Mutations in a nanobody modelled against a Hyphomicrobiales transfer agent protein

Target (transfer agent protein, possibly a single domain of it): MANKYRGEIDAKFDGRTYTLCLTLGALAELESAFEVDNLLDLTERFRQGSFRADDMIRILGAGLRGGGHCLSNDDVAEIRADGGITGIATCVSELLNATFASDEVIIPPQNAPESAPINQ

Starting binder (nanobody, VHH): QVQLQESGGGLVQAGGSLRLSCAASGSIVSRYAMDWDRQAPGKQRELVATILMLGFLIYADSVKGRFTISRDNAKNTVYLQMNSLKPEDTAVYYCNAHRLSPGGDLERYWGQGTQVTVSS

Co-folded model of the target and the binder:
Amino acid sequence: MANKYRGEIDAKFDGRTYTLCLTLGALAELESAFEVDNLLDLTERFRQGSFRADDMIRILGAGLRGGGHCLSNDDVAEIRADGGITGIATCVSELLNATFASDEVIIPPQNAPESAPINQ
Amino acid sequence: QVQLQESGGGLVQAGGSLRLSCAASGSIVSRYAMDWDRQAPGKQRELVATILMLGFLIYADSVKGRFTISRDNAKNTVYLQMNSLKPEDTAVYYCNAHRLSPGGDLERYWGQGTQVTVSS
């Protein structure tokens, strides 16, 4: 399902599992929508308490489309997730973390048999 | 196993301040979303504040500008600074930690709660 080395995550919405990914196209979409030069500037804005539901819709929508799902932001606004708003917020935060942390040295064992990817 | 312990509750007069602490076992505060929820007698549990793994902040409208959530990763502790307290803030306050499992299910762990009582 999700390949964490590609910055993918799985999340359940309306009882169905979706794979989300912030592809280069998704990143460009978000930079344009938020009028930022890069998403690292956007994360600092969110750390200062300006993280709103509309921000989550935009990021979730870009991630769902990057994961191959044909959902508009209007469709995303109607999504129901376990845990409600904090569940959605956690999904968005984990999607962004998977995108930025994929550049970190999270290397699977070089000589080990094929196994599940190592999370942090 | 994730274990959470709240402290810092008590009795305070309206207009006063309290600081709640949530100590976590292990080094999980930086790797999980951390919430404060509250439940008054006979009422449903409600979200108060969330700090996400990237530091993004969410507050309930009823506490914006009065409460501040923060965390100290070195101490593996989350705080809730509560200012300008009102009698309607009286409740048991719960800390919880949550994240997405690899399959996209929401994992959530709760503390035992701490009583906050605001007298008029």

The site centres on a target helix running from Ile85 to Phe100. On one side lie the helical residues Thr43, Phe46 and Arg47 and a loop carrying Phe51; on the other is a strand carrying Ala11 and Lys12. The binder's CDR2 faces the Phe51 side, and its CDR3 reaches across the helix to the strand. Residues are numbered sequentially along each chain, without an antibody numbering scheme. All structures and binding changes are computational predictions, unconfirmed by measurement.

In round 1, introducing M53Y/L57A/D105G is predicted to lower binding sharply, and no reliable pose emerges. In the starting binder, Met53 lies against target Glu94 and Asn97, Leu57 grazes the Phe51 loop, and Asp105 forms a salt bridge with target Lys12. Losing that charge pair or replacing flexible methionine with a rigid ring could be responsible, but the effects cannot be separated.

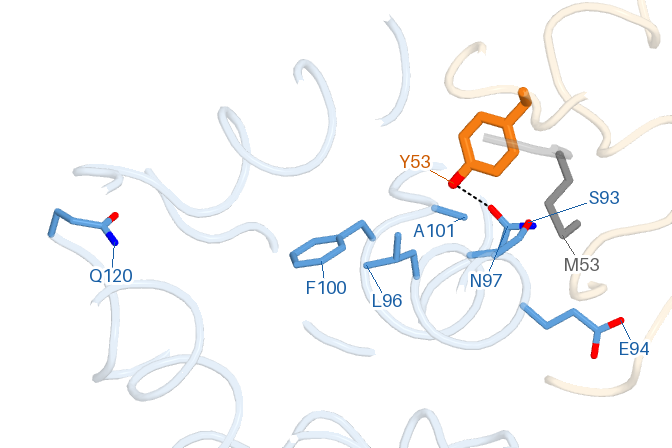
M53Y near target Ser93, Glu94 and Asn97, with the old side chain gray, the new one orange and target residues blue. Each close-up shows one of several predicted models, with close polar atoms joined by dashes; only those that persist from model to model count as bonds in the text.

Round 2 brings F56Y/D105L, for which expected binding is greatly diminished and the complex is poorly defined. Binder Phe56 normally sits among target Thr43, Phe46, Arg47, Phe51 and Leu96. Tyrosine adds a hydroxyl to this largely nonpolar pocket, while leucine at 105 cannot pair with target Lys12. Either could be costly.

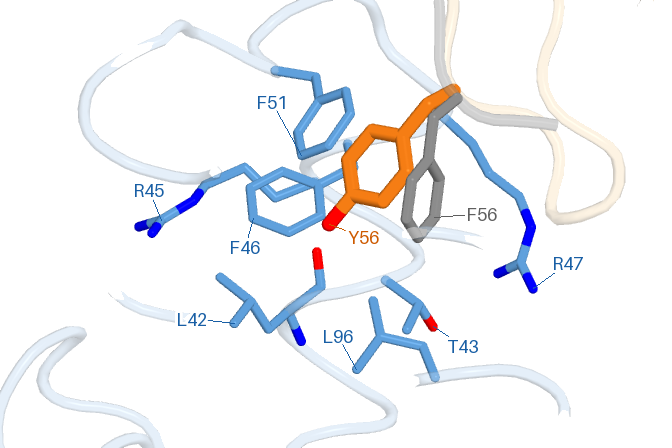
F56Y overlaid on the earlier pose, with target Thr43, Phe46, Phe51 and Leu96.

Benchmarked against the starting design, R31N/L100R/G104P in round 3 ranks far lower for predicted binding and has no dependable pose. Binder Arg31 makes no consistent contact, and Gly104 only skirts the target strand. Binder Leu100, however, packs against target Cys91 and Glu94 and hydrogen-bonds to Glu94 through its backbone. Arginine may fit poorly there, and proline may distort CDR3.

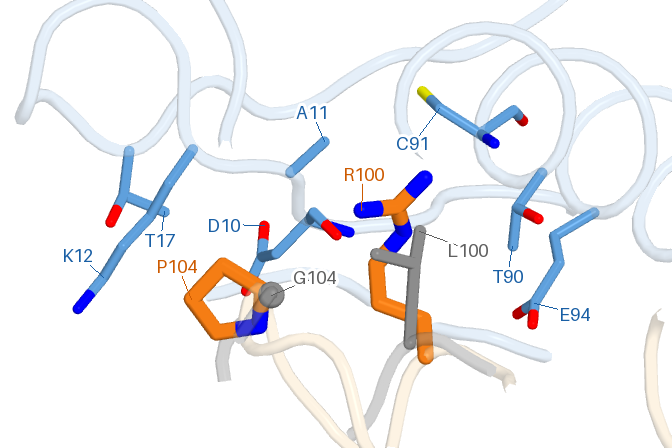
L100R and G104P overlaid on the earlier pose, with target Ala11, Lys12, Cys91 and Glu94.

In the L100S variant of round 4, modelled recognition of the target is much poorer than in the starting design. This mutation alone leaves the binder without a trustworthy placement. Serine retains the backbone group that bonds to target Glu94, so the likely loss is the leucine side chain's nonpolar packing against the helix.

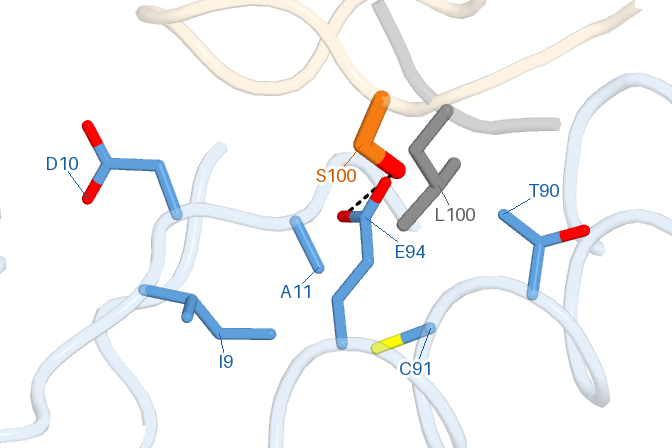
L100S beside target Ala11, Thr90, Cys91 and Glu94.

Introducing G55Q/F56V/L106Q in round 5 is predicted to weaken binding severely, with no settled pose. Binder Gly55 just brushes target Arg47, and Leu106 rests on target Asp82 and Gly87. Valine is probably too short to fill the Phe56 pocket, although the glutamines could also contribute by restricting the CDR2 turn or making a packing surface polar.

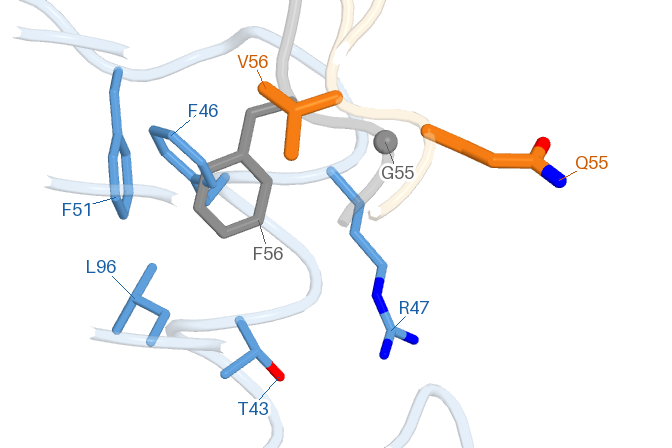
F56V and G55Q with target Phe46, Arg47, Phe51 and Leu96.

Given F56Y/H98T/R99N in round 6, much weaker binding is expected, and the binder cannot be placed with certainty. Binder His98 packs on target Thr86 and hydrogen-bonds to Thr90, whereas Arg99 hardly reaches the helix. The tyrosine shared with round 2 is a suspect, but both variants carry other mutations.

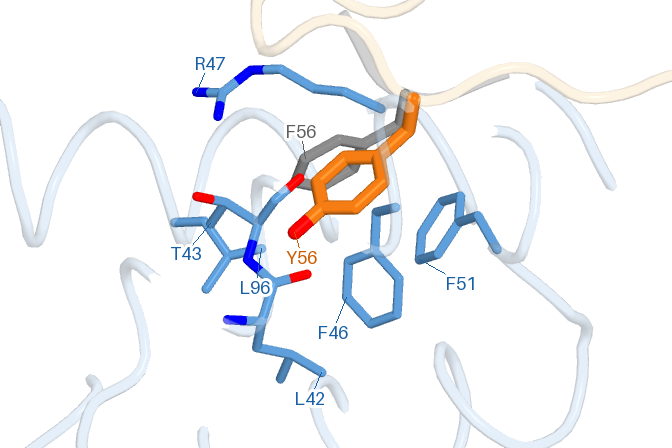
F56Y overlaid on the earlier pose, with target Leu42, Phe46, Phe51 and Leu96.

Compared with the starting design, A33V/I58L in round 7 ranks higher for predicted binding and is carried forward as the best design so far. In CDR1, Val33 packs on target Thr90, which alanine scarcely reached. In CDR2, Leu58 keeps the isoleucine's contact with target Phe51 and adds Arg52. Elsewhere, binder Met53 gains packing and a backbone hydrogen bond with target Ser93, and Leu100 reaches target Ala11, while binder Leu47 and Leu52 lose contact with target Thr86 and Ala89, respectively. These modest nonpolar changes seem to reseat the binder, though neither can be credited alone.

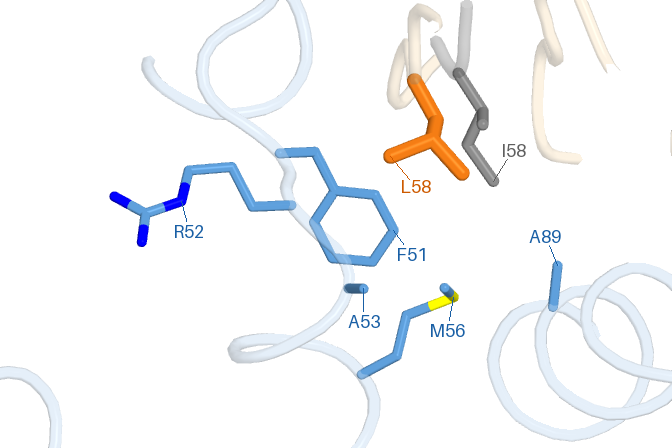
I58L beside target Phe51, Arg52 and Met56.

With G55Q/L100G/G104I in round 8, computed recognition falls far below that of the best design so far, and no reliable complex forms. Glycine removes the binder's Leu100 side chain from among target Ala11, Thr90, Cys91 and Glu94, a loss resembling round 4. Binder Gly104 now makes a backbone-to-backbone hydrogen bond with target Lys12, which branched isoleucine might disturb. Glutamine at 55 could add strain in CDR2.

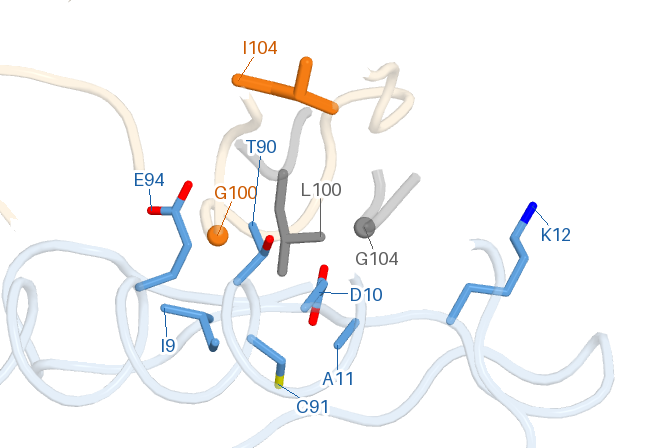
L100G and G104I overlaid on the earlier pose, with target Ala11, Lys12, Cys91 and Glu94.

Introducing G55D/L58T/G104L in round 9 is predicted to reduce binding greatly and leaves the pose unresolved. Threonine offers less nonpolar surface than binder Leu58 presents to target Phe51 and Arg52. Both glycines also acquire side chains, which may restrict the loop shapes that bring them beside target Arg47 and Lys12. The individual costs are unknown.

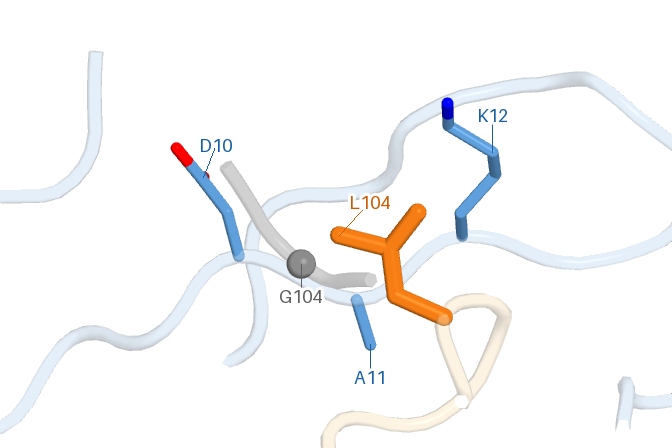
G104L overlaid on the earlier pose, with target Asp10, Ala11 and Lys12.

Given H98N in round 10, expected binding is improved, and the mutation is kept. Binder His98 packed on target Thr86 and hydrogen-bonded to Thr90; asparagine packs on both without that bond. The smaller polar side chain may sit more comfortably against the helix, although the contacts alone do not explain the gain.

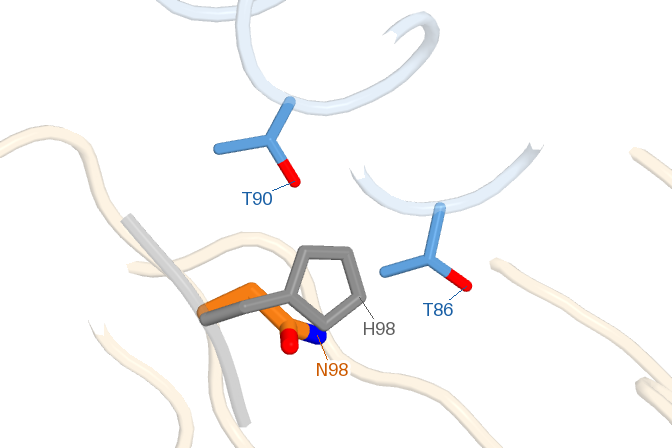
H98N beside target Thr86 and Thr90.

Measured against the best design so far in the predictions, P102D in round 11 ranks about equally for binding and is not retained. Like proline, the aspartate at this CDR3 position only grazes target Asp10. Binder Leu57 also loses its packing on target Arg47, at no evident cost.

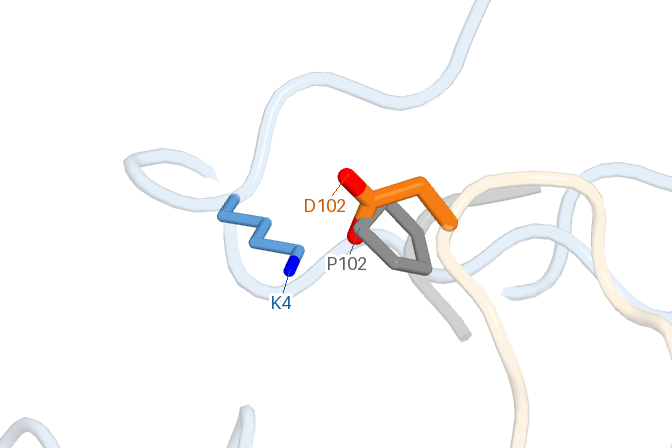
P102D with target Lys4.

In the L58K variant of round 12, predicted recognition is far poorer than in the best design so far, with no credible pose. Binder Leu58 packs against target Arg52, so lysine would put a positive charge next to another. Repulsion and the loss of a compact nonpolar side chain are both plausible causes.

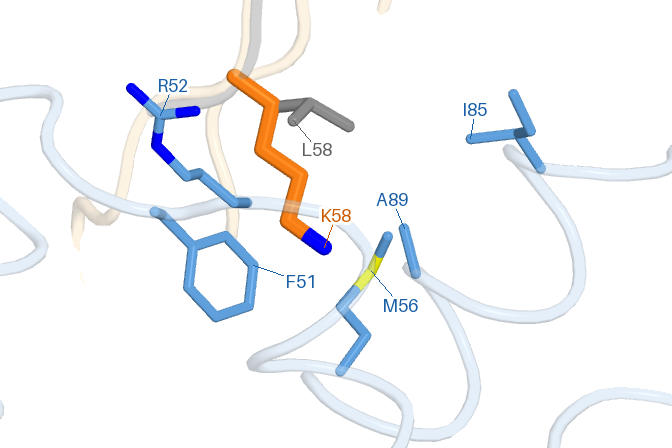
L58K overlaid on the earlier pose, with target Phe51, Arg52, Met56 and Ile85.

Introducing L57K in round 13 is predicted to leave binding essentially intact, and the mutation is not adopted. Binder Leu57 packs on target Arg47 and makes a backbone-to-backbone hydrogen bond with Phe46, whereas lysine only brushes target Arg47 and Phe51. The contacts do not show why this loss is tolerated, but position 57 appears much less demanding than its neighbour at 58.

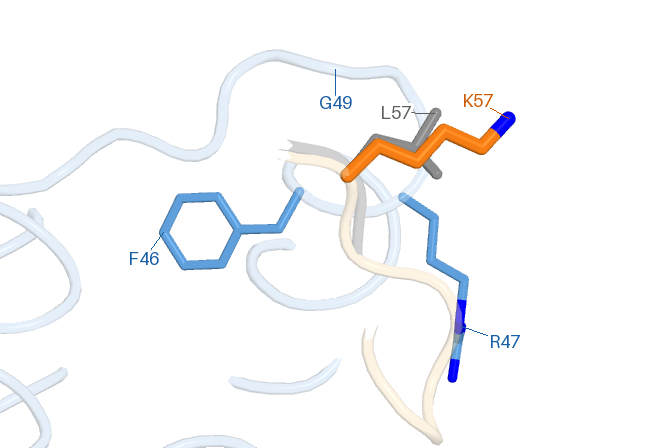
L57K beside target Phe46, Arg47 and Gly49.

Given I28S/L58Y/P102D in round 14, stronger binding is expected, and all three mutations are carried forward. Binder Tyr58 keeps the contact with target Arg52 and extends to Met56 and Ile85, and the binder's framework Leu47 now also packs on Ile85. Binder Asp102 forms a salt bridge with target Lys4, while position 28 has no lasting contact before or after. Since P102D alone was neutral, the broader aromatic packing is an attractive explanation, but the new salt bridge may share in the gain.

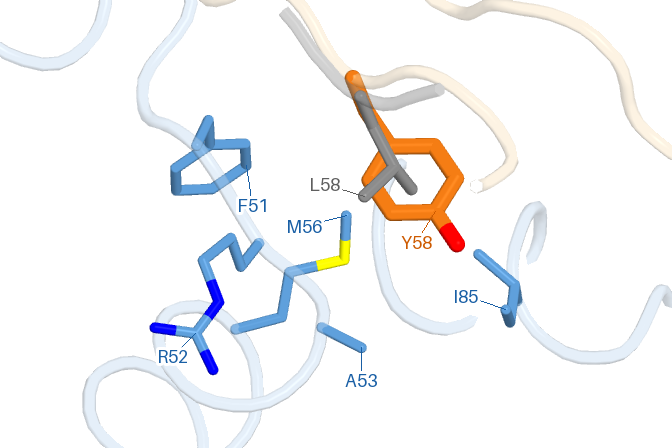
L58Y beside target Arg52, Met56 and Ile85.

Set against this new best design, L52N in round 15 ranks far lower for predicted binding and yields no dependable pose. Binder Leu52 packs on target Phe51 and Ser93, spanning the loop and the central helix. Asparagine is similar in size but polar, which suggests that this space needs a hydrophobic occupant.

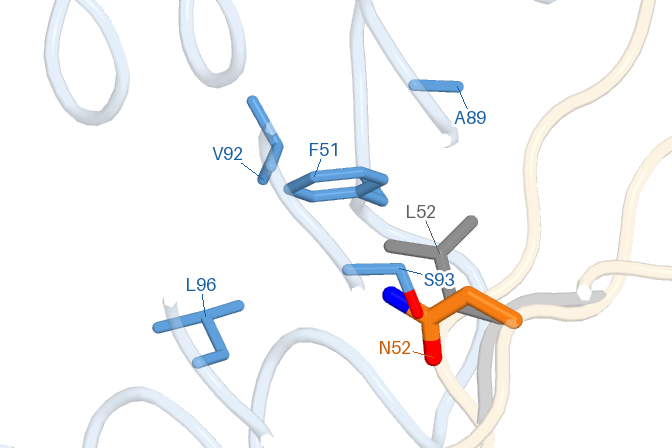
L52N overlaid on the earlier pose, with target Phe51, Ala89, Ser93 and Leu96.

In the F56Y variant of round 16, modelled recognition is much poorer than in the best design so far. The pose shifts, and binder Tyr56 retains target Phe51 but loses Thr43, Phe46 and Leu96. Also lost are the backbone bond from binder Leu57 to target Phe46 and the packing of binder Asn98 and Leu100 on target Thr86 and Ala11, respectively. The pocket apparently cannot accommodate the hydroxyl, which could also account for rounds 2 and 6.

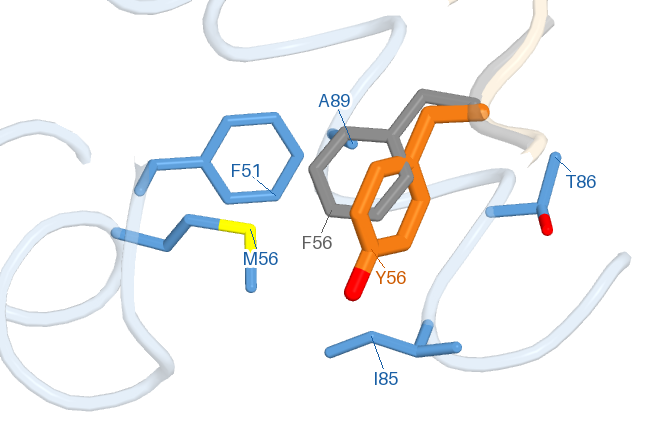
F56Y with the earlier binder laid onto the new pose, beside target Phe51, Met56, Ile85 and Ala89.

Introducing L100T/G104F in round 17 is predicted to lower binding steeply, leaving the complex ill defined. Threonine is shorter and more polar than binder Leu100 and probably cannot bridge target Ala11 and the helix. Phenylalanine may also crowd the strand where binder Gly104 bonds to target Lys12, though its effect is not isolated.

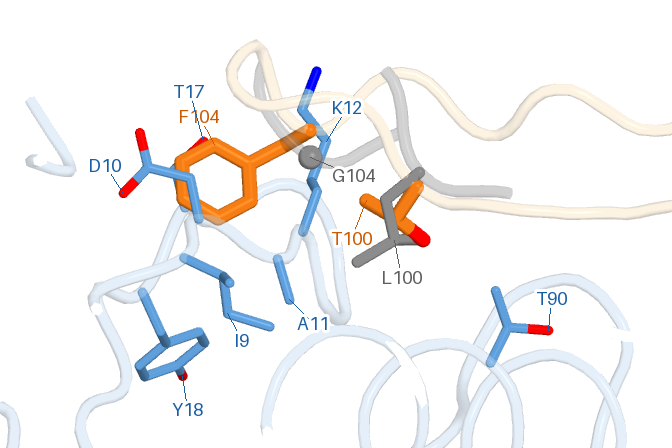
L100T and G104F overlaid on the earlier pose, with target Ala11, Lys12, Tyr18 and Thr90.

Given L52D/Y58Q in round 18, expected binding is greatly diminished, with no reliable placement. Aspartate brings a charge to the position where binder Leu52 meets target Phe51, and glutamine removes the ring that covers target Arg52, Met56 and Ile85. The result is consistent with both positions needing nonpolar surface.

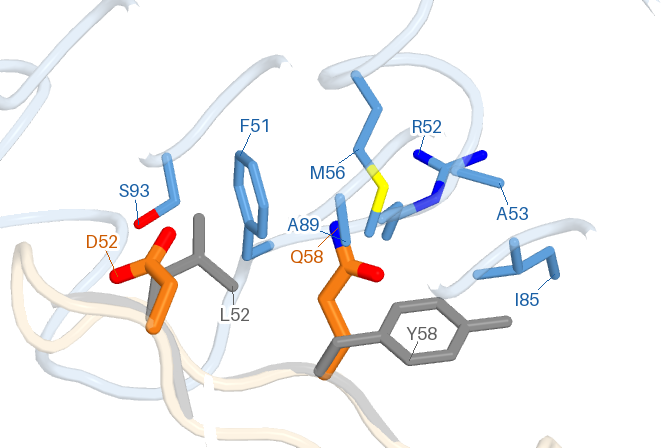
Y58Q and L52D overlaid on the earlier pose, with target Phe51, Arg52, Ile85 and Ser93.

The best design overall comes from round 14 and differs from the start by I28S/A33V/I58Y/H98N/P102D. Its predicted binding is far better than that of the starting nanobody, and its interface is modelled with confidence.

Final binder: QVQLQESGGGLVQAGGSLRLSCAASGSSVSRYVMDWDRQAPGKQRELVATILMLGFLYYADSVKGRFTISRDNAKNTVYLQMNSLKPEDTAVYYCNANRLSDGGDLERYWGQGTQVTVSS

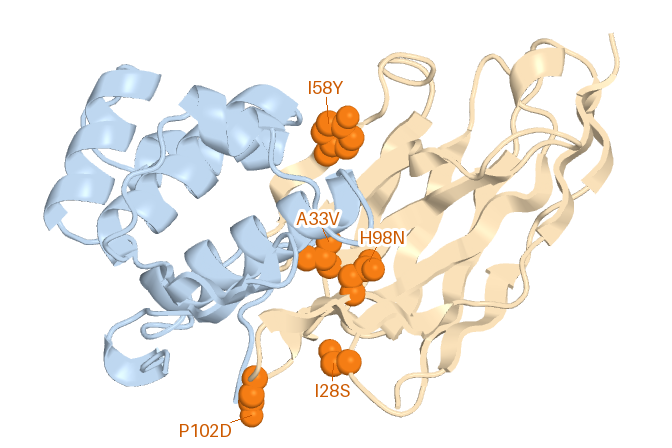
The final complex, with the target pale blue, the binder pale orange and side chains that differ from the start as orange spheres.

The predictions favor a binder with hydrophobic anchors on both sides of the target's central helix. Single mutations give the firmest support for phenylalanine at binder position 56, in the pocket of target Phe46, Phe51 and Leu96; leucine at 52, against target Phe51 and Ser93; and leucine at 100, between target Ala11 and the helix. Position 58 suits a sizeable, uncharged side chain with broad nonpolar surface, with tyrosine in the best design. Facing target Thr86 and Thr90, asparagine is preferred to histidine at 98, and valine at 33 adds packing on Thr90.

At the edge, the favored design pairs binder Asp105 and Asp102 with target Lys12 and Lys4, although neither salt bridge is shown to be essential, and positions 57 and 102 tolerate the single changes tried. The predictions argue against polar replacements at 52 and 100, a hydroxyl on the ring at 56 and a positive charge at 58. Keeping glycine at 55 and 104 is also prudent, though these residues were only ever replaced alongside other mutations.